# Fitting a minibinder to an acidic, loop-rich site on a DUF1877 protein

A surface that mixes carboxylates with hydrophobic side chains poses an awkward problem: a binder has to cover the greasy parts without cutting charged groups off from water or a polar partner. This site on the DUF1877 domain-containing protein from Fusobacterium nucleatum is such a surface, and most of it is built from loops.

Target sequence: MGMYGSYISLEKKELEKLLNGNKDFDDIESVETLDIDKSWQAIQYLLGGDICEIEGPLGYVVPMLVENAIDCDSEFGVFYITTEQIKEAYDALFPLTKEDLLEKYNFSEMLEDEVYPIVEDDDEKEFFDYIYSYLLEIKEFYKKNIEKELAILFYIS

Starting minibinder, 63 residues: MHVGQMVQIIFEEIDKIVDNGYSYDELVEIVEGLIDRLAPDFSEEIQDLILQKGKKYIKKRLQ

This is the structural model for those sequences.
Amino acid sequence: MGMYGSYISLEKKELEKLLNGNKDFDDIESVETLDIDKSWQAIQYLLGGDICEIEGPLGYVVPMLVENAIDCDSEFGVFYITTEQIKEAYDALFPLTKEDLLEKYNFSEMLEDEVYPIVEDDDEKEFFDYIYSYLLEIKEFYKKNIEKELAILFYIS
Amino acid sequence: MHVGQMVQIIFEEIDKIVDNGYSYDELVEIVEGLIDRLAPDFSEEIQDLILQKGKKYIKKRLQ
Repeated sequence: MGMYGSYISLEKKELEKLLNGNKDFDDIESVETLDIDKSWQAIQYLLGGDICEIEGPLGYVVPMLVENAIDCDSEFGVFYITTEQIKEAYDALFPLTKEDLLEKYNFSEMLEDEVYPIVEDDDEKEFFDYIYSYLLEIKEFYKKNIEKELAILFYIS
Repeated sequence: MHVGQMVQIIFEEIDKIVDNGYSYDELVEIVEGLIDRLAPDFSEEIQDLILQKGKKYIKKRLQ
């Protein structure tokens, strides 16, 4: 009944096994996970991206880059980003304040564009707080994984 | 085939025909037809998401 975004972090060697075809996505060894509920598309939209218009560095925050897709039994696909791309995303996110993001936030435009999972009944302030709270979790997750020199996979389930 | 590839195909198709005098509604119908032909096995929720991206792109191109 919904599309839920998930991040998993993994060792660079584990990602290499996946990319080289030596391991399937179902068999990878993860280090940590982060679930961001249904917030993924609204976060993309807030950061100026879209599924096919994702460009770094902010496009790596909810990474659905076609060139980084891992083909598996997933309609959305599984997408990887390297430690370097994670760092680029983090560096771009770091200077953005809540006030900066509020200035970009446009509830009525999100409704017009039918950005998942927004609906007319949502409270404008509560919806921003919802997506902003998950953006902060992504930021912290990215920071931890940079410190550990890990890569990340993103997928929707 | 996955969502990103399907969305990319839709954008490319819209780019080919957007200047041919189609209305918004006509372009939406063409996109719906593409989804039905190329991604019929995607879940309804995912097909709706793909259609939504197509609609947004059409609006952008018709401005």

Every structure and binding effect described here was computed, and none was measured. Each mutant was made from the best design so far, called the baseline, and compared with it. Swaps always refer to the binder, and target residues are identified as such.

## 1. Q8L

Q8 sat on helix 1 of the starting design, which could not be placed reliably on the target. With leucine there, predicted affinity stayed about the same. L8 lay against target C52 and V66, reasonable partners for a nonpolar side chain, but this brought no clear advantage and the swap was not kept.

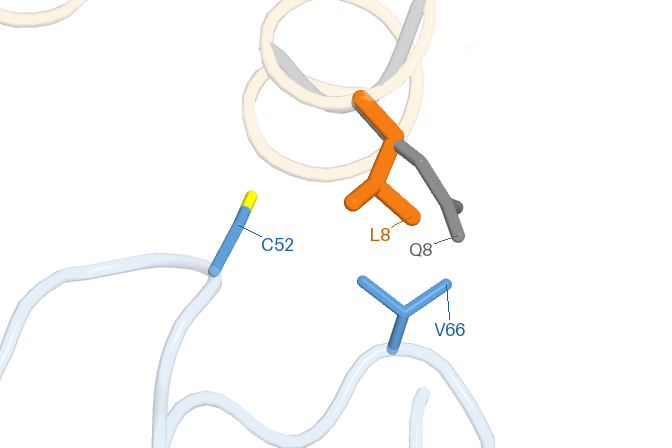
Q8L beside target C52 and V66, with the old side chain in gray, the new one in orange and target residues in blue. These views use one predicted model apiece and draw its polar contacts as dashes; the text follows the consensus of the predictions, so the two can differ.

## 2. E45T

E45, on helix 3, likewise had no dependable contacts. The threonine mutant scored below the baseline and was dropped. Its placement was also uncertain, so the contacts offered no explanation.

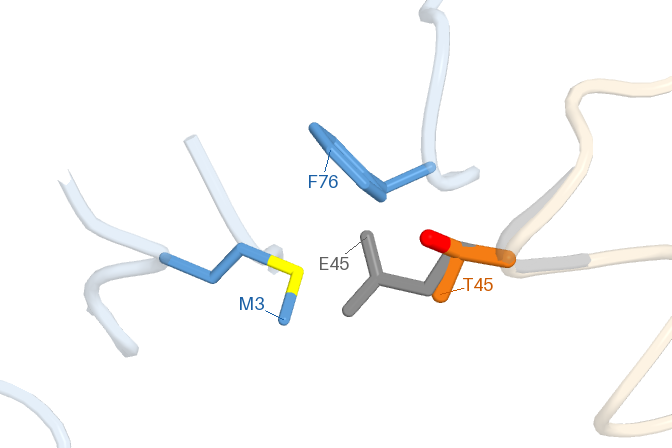
E45T near target M3 and F76, with the old binder laid onto the new pose.

## 3. Q5E+L49A+Y57I

These swaps changed Q5 on helix 1 and L49 and Y57 on helix 3, none of which had assignable partners. Predicted affinity fell, and the starting design remained the baseline. With the binding mode still unresolved, the loss could not be traced to any one swap.

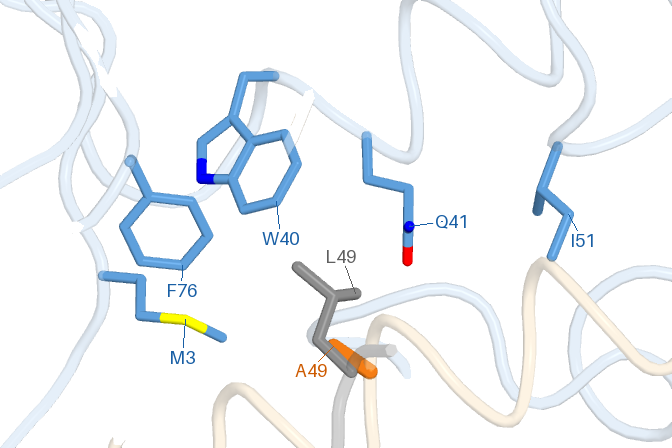
L49A with target M3, W40, Q41, I51 and F76.

## 4. I46A

I46 was a branched helix 3 residue whose contacts were also unknown. Trimming it to alanine was predicted to boost binding greatly, and this mutant became the baseline. The binder now had a well-defined position, with A46 resting on target E75 and F76. A methyl group probably let the helix approach this loop where isoleucine had been in the way.

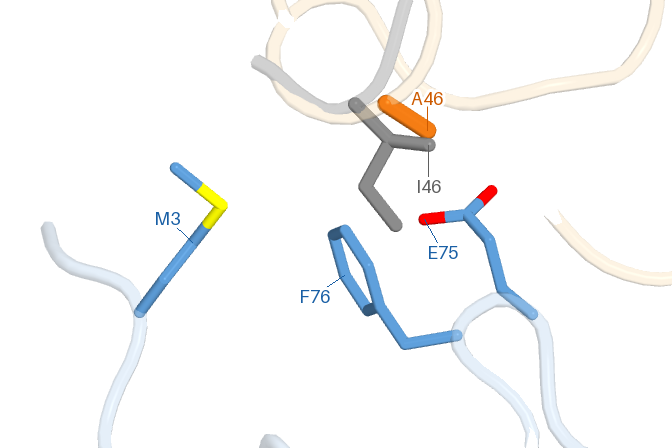
I46A with target M3, E75 and F76.

## 5. Q52S

On helix 3, Q52 hydrogen-bonded to target Q41 and to the backbone of target E114, against which it also lay. With serine, predicted affinity rose, and the swap was carried forward.

S52 hydrogen-bonded to target E114, while binder K53 took up a bond to target Q41. Binder V3 and V7 gained contact with target E75 and I51, respectively, although Q8 left target V66 and K53 left target I51. The shorter side chain may have helped by letting its neighbors resettle.

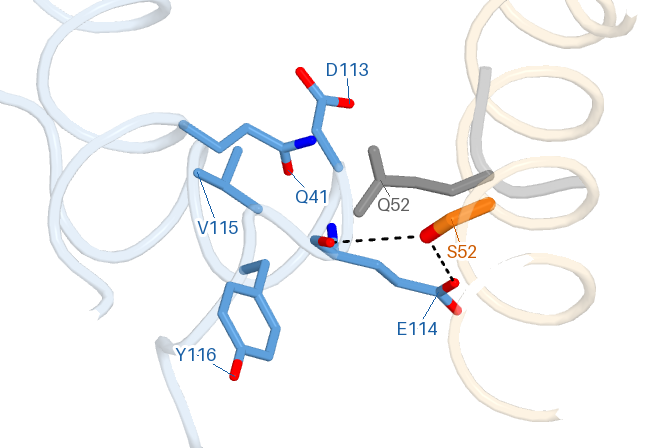
Q52S with target Q41, D113, E114, V115 and Y116.

## 6. E45Q

E45 lay against target G2 and M3 and hydrogen-bonded to the backbone of that glycine. Its neutral counterpart, glutamine, scored level with the baseline and was not adopted. Q45 made the same contacts, suggesting that they did not depend on a negative charge.

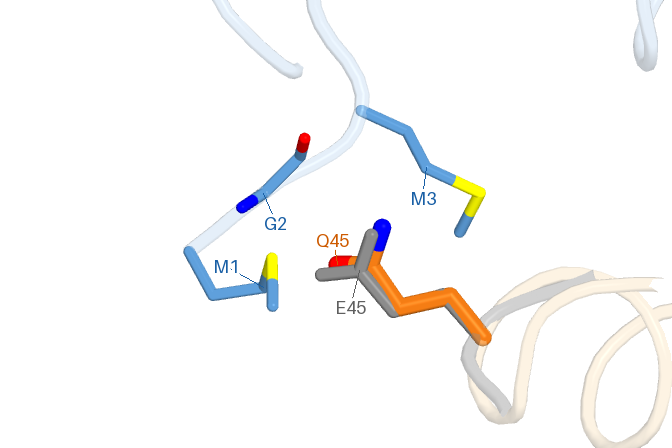
E45Q with target M1, G2 and M3.

## 7. S43R

S43, in the loop before helix 3, held target E75 through both backbone and side-chain hydrogen bonds. The arginine mutant was a far poorer predicted binder and was discarded.

R43 kept the backbone bond, formed a salt bridge with target E75 and reached the backbone of target G2. However, the serine hydroxyl's bond was gone, and on helix 1, V3 lost target E75 while V7 lost target I51 and C52. Accommodating the long side chain apparently cost more than the charge pair returned.

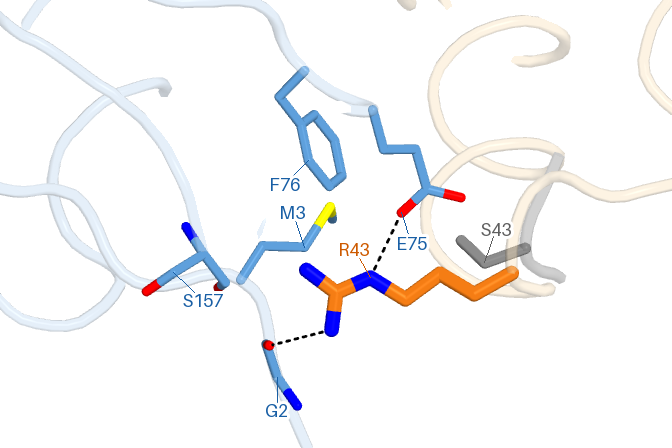
S43R with target G2, M3, E75, F76 and S157.

## 8. K53Y

K53, on helix 3, formed a salt bridge with target D50 and a hydrogen bond with target Q41. Tyrosine was predicted to diminish binding, so the baseline stood.

Y53 lay across target Q41, D50 and I51 and hydrogen-bonded to target Q44. The salt bridge disappeared, as did the contact of L49 with target I51 and the bond from S52 to target E114. In this background, those losses seem to have outweighed the new packing and the contacts gained farther along the helix.

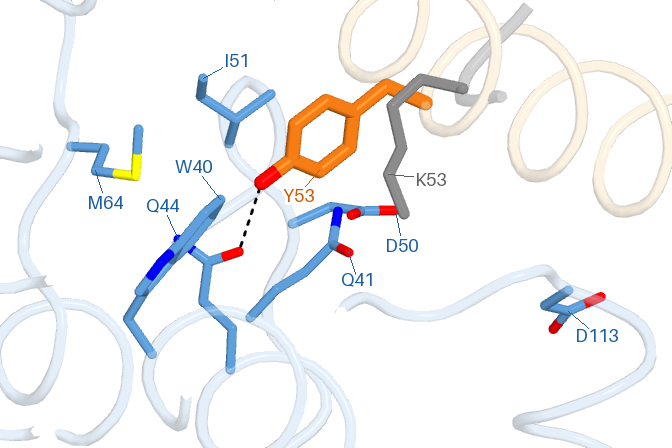
K53Y among target residues including Q41, Q44, D50 and I51.

## 9. A46E

A46 rested on target E75 and F76. With glutamate in its place, predicted affinity fell sharply, and alanine was retained. The mutant had no reliable docking position. A larger side chain probably crowded the loop, and repulsion from target E75 may have added to the cost.

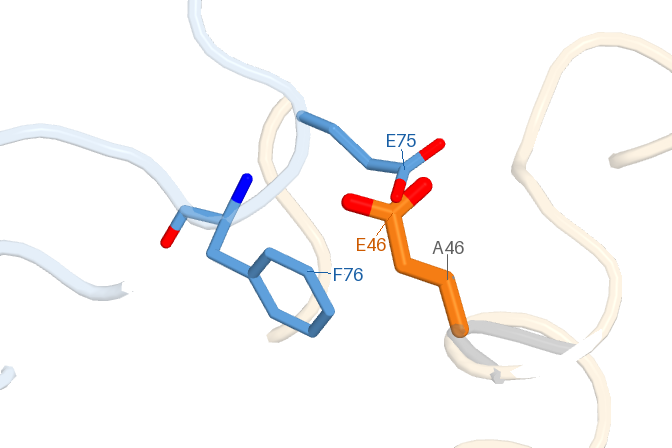
A46E near target E75 and F76, with the mutant laid onto the earlier design's pose.

## 10. A46R

The same alanine, against target E75 and F76, was swapped for positively charged arginine. This mutant scored far below the baseline and was rejected. R46 touched both residues and formed a salt bridge with target E75, but binder S43 lost both its hydrogen bonds to that glutamate. Since either charge fared badly, limited room was the likelier problem.

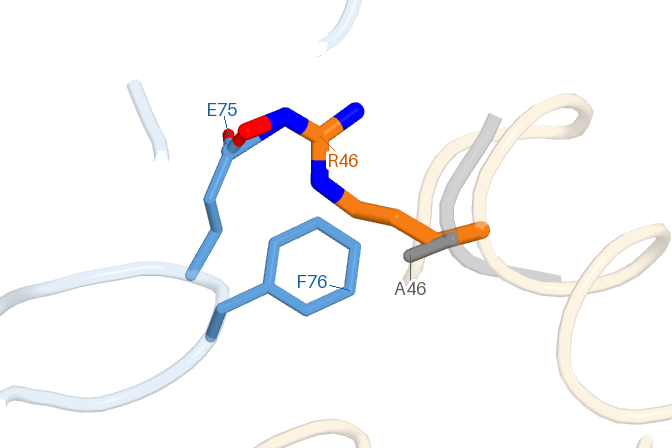
A46R with target E75 and F76.

## 11. A46L+L49F+K53E

Along helix 3, A46 touched target E75 and F76, L49 touched target M3, I51 and F76, and K53 engaged target Q41 and D50. Swapping all three was predicted to diminish binding severely, and none was kept. No trustworthy binding mode remained. Added bulk at 46 and 49 and an acid near target D50 were all plausible causes, but they could not be separated here.

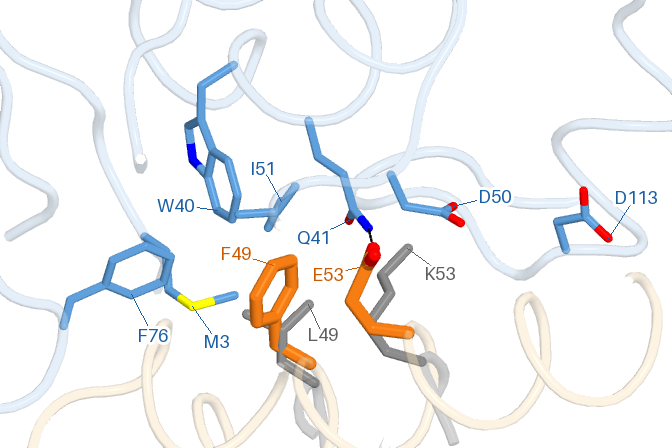
L49F and K53E among target residues including M3, Q41, D50, I51 and F76.

## 12. F42R+L49Q+K53H

Loop residue F42 leaned on target E75, L49 lay among target M3, I51 and F76, and K53 paired with target D50 and Q41. The triple mutant was a poorer predicted binder and was set aside.

R42 still touched target E75. Q49 kept target M3 and F76 and hydrogen-bonded to target Q41, while H53 bonded to target Q41 and D50 and touched target I51. The new hydrogen bonds may not have repaid the loss of a salt bridge, a nonpolar side chain at 49 and the contact between A46 and target F76.

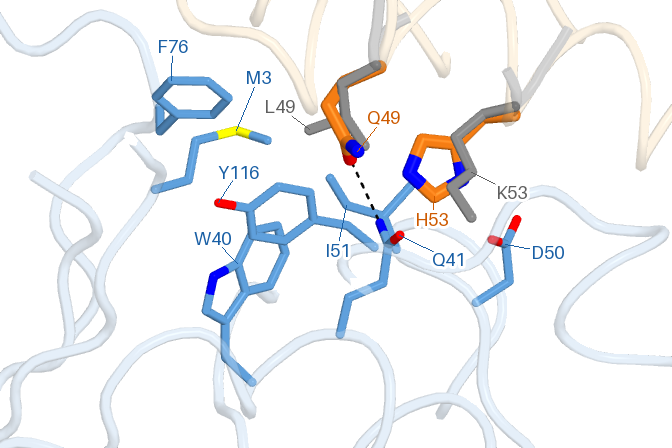
L49Q and K53H among target residues including M3, Q41, D50, I51 and F76.

## 13. D41Y

D41, in the loop before helix 3, only grazed target E75. Tyrosine left predicted affinity essentially unchanged, and the baseline stayed. Y41 found no lasting partner, as might be expected at the margin of the interface.

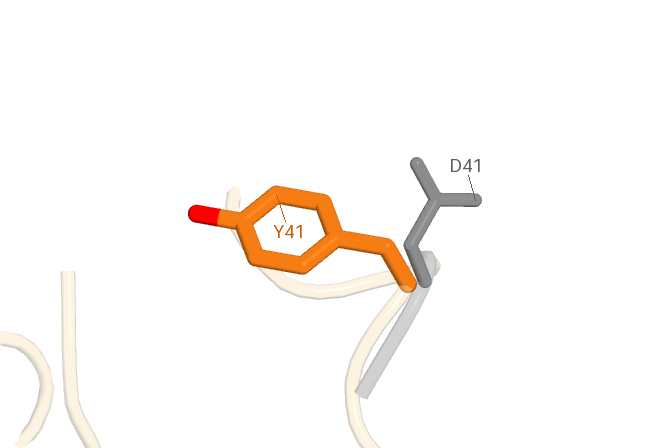
D41Y, with no target residue close enough to be drawn.

## 14. M1H

The binder's N-terminal M1 made only glancing contact with target S74 and E75. The histidine mutant scored about even with the baseline and was not kept. H1 had no persistent contact with the target, so this side chain probably mattered little.

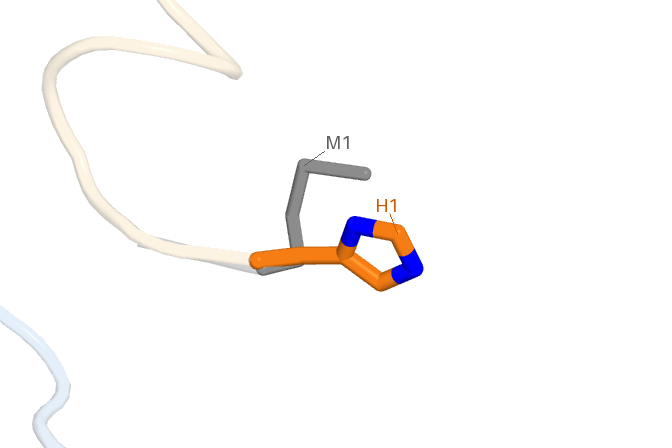
M1H, with no target residue near enough to be shown.

## 15. K53Y+K56A+K60R

Three lysines on helix 3 faced acidic residues. K53 paired with target D50 and bonded to target Q41, K56 bridged target D50 and E53 and touched target D113, and K60 paired with target E53. When all three were swapped, predicted affinity rose, and the mutant became the baseline.

The binder shifted its position. Y53 and A56 both settled on target I51, while R60 formed a salt bridge with target D50 and a hydrogen bond to the backbone of target E53. Some N-terminal contacts were lost, including that of V7 with target I51.

K53Y alone had lowered predicted affinity, so its context evidently mattered. One reading is that R60 took over the pairing with target D50, leaving positions 53 and 56 free to cover a hydrophobic residue. The credit belongs to the combination.

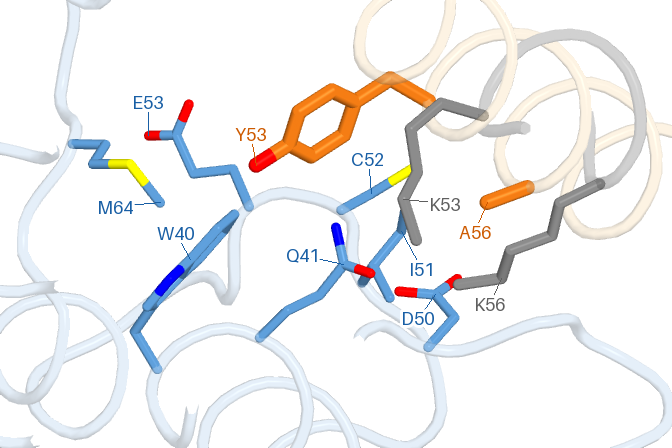
K53Y and K56A among target residues including Q41, D50, I51, C52 and E53.

## 16. A46H

In the shifted arrangement, A46 still sat against target E75 and F76. Histidine gave a poorer predicted binder and was dropped. H46 kept both partners, but F42 lost target E75 and F11 lost target C52, while H2 and L49 picked up other contacts. The ring probably forced an adjustment that alanine did not require.

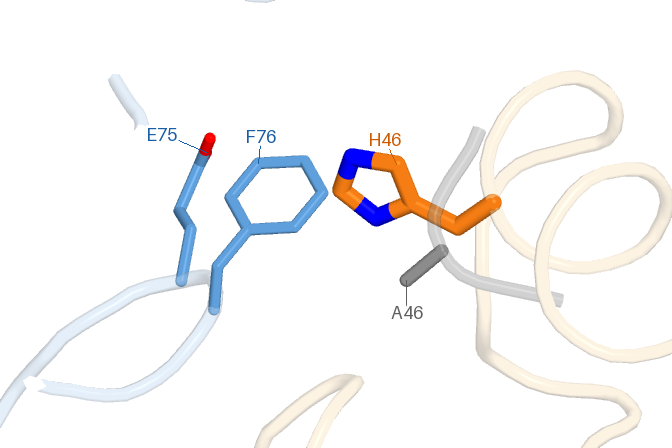
A46H with target E75 and F76.

## 17. F42N+A46T+A56Q

Before these swaps, F42 touched target E75, A46 touched target E75 and F76, and A56 touched target I51. Predicted affinity fell steeply, leaving the baseline in place.

N42 and T46 each hydrogen-bonded to target E75, while S43 lost both of its bonds to it. T46 still touched target F76, and Q56 lay on target Y45 and D113 instead of I51. The disruption at S43 echoed A46R and may have contributed, although no single swap was isolated.

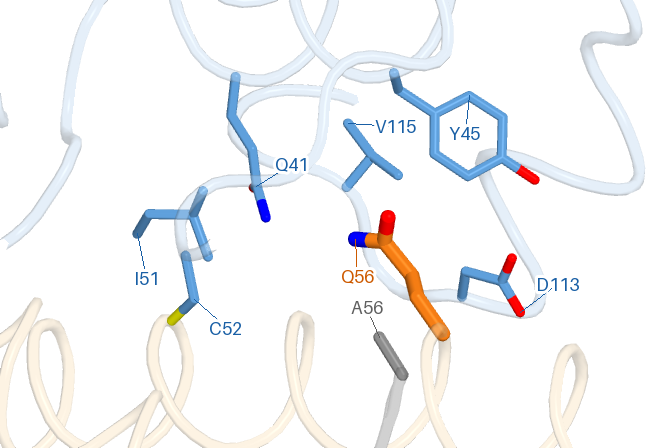
A56Q among target residues including Y45, I51 and D113.

## 18. L49F

L49 now nestled against target W40 and F76. The phenylalanine mutant scored below the baseline, so leucine stayed. F49 kept both aromatic partners and also reached target I156, but A46 lost contact with target F76. The larger ring may have propped the helix away from its close fit one turn earlier.

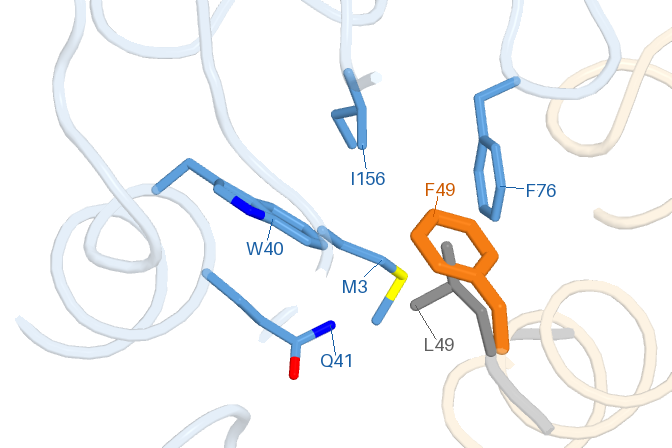
L49F with target M3, W40, Q41, F76 and I156.

## 19. H2F+Q8E+E45S

H2, in the N-terminal loop, touched target A69, G77 and F79, while Q8 touched target V66 and E45 touched target M3. Predicted affinity barely moved with these swaps, and they were not adopted. F2 added target V66 and F76 to the histidine's partners, E8 stayed on target V66, and S45 made no consistent contact. Gains and losses may have cancelled, or each may have been small.

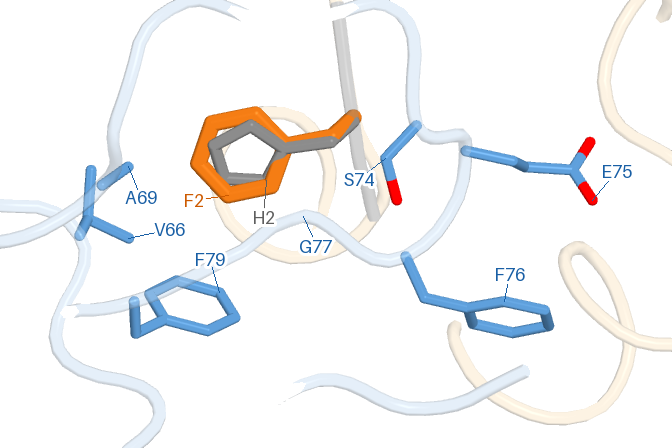
H2F among target residues including V66, A69, F76, G77 and F79.

## The best predicted binder

The best design was mutant 15, which carried I46A+Q52S+K53Y+K56A+K60R relative to the start. It scored far above the starting design, and its interface was modelled with confidence.

Final sequence: MHVGQMVQIIFEEIDKIVDNGYSYDELVEIVEGLIDRLAPDFSEEAQDLILSYGKAYIKRRLQ

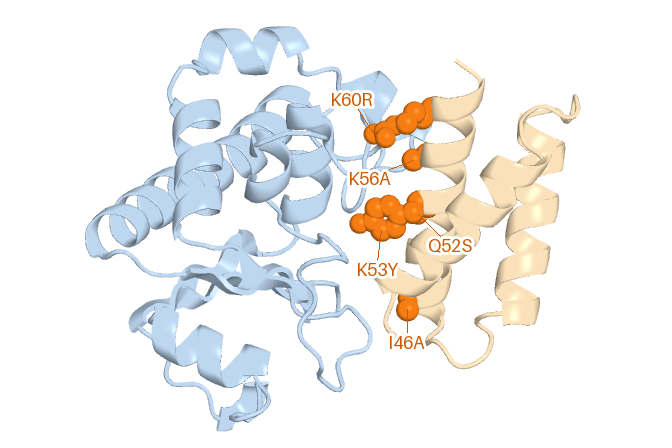
The whole final complex, with the target in pale blue, the binder in pale orange and the side chains that differ from the start as orange spheres.

## What this target wants from a binder

The predictions favored a close fit against the target loop at E75 and F76. Alanine was the best residue tried at binder position 46, ahead of isoleucine, glutamate, arginine and histidine in single swaps. Serine at 43 hydrogen-bonded to target E75 through both backbone and side chain, supported by packing from F42 and a backbone bond from V3. At 49, leucine suited target W40 and F76 better than phenylalanine did.

Farther along helix 3, the predictions preferred serine to glutamine at 52. They favored tyrosine at 53, alanine at 56 and arginine at 60 as a set, covering target I51 while keeping a positive partner for target D50. Binder K55 and K59 paired with target E114 and D113, respectively, although neither lysine was varied. Positions 1, 2, 8 and 41 tolerated the swaps tried, and 45 accepted glutamine, though threonine there had lowered predicted affinity in the starting design.

The predictions argued against added bulk at 43, 46 or 49, and against installing tyrosine at 53 on its own. They also disfavored mutants that gained a salt bridge or hydrogen bond to target E75 while giving up the hold that binder S43 had on it.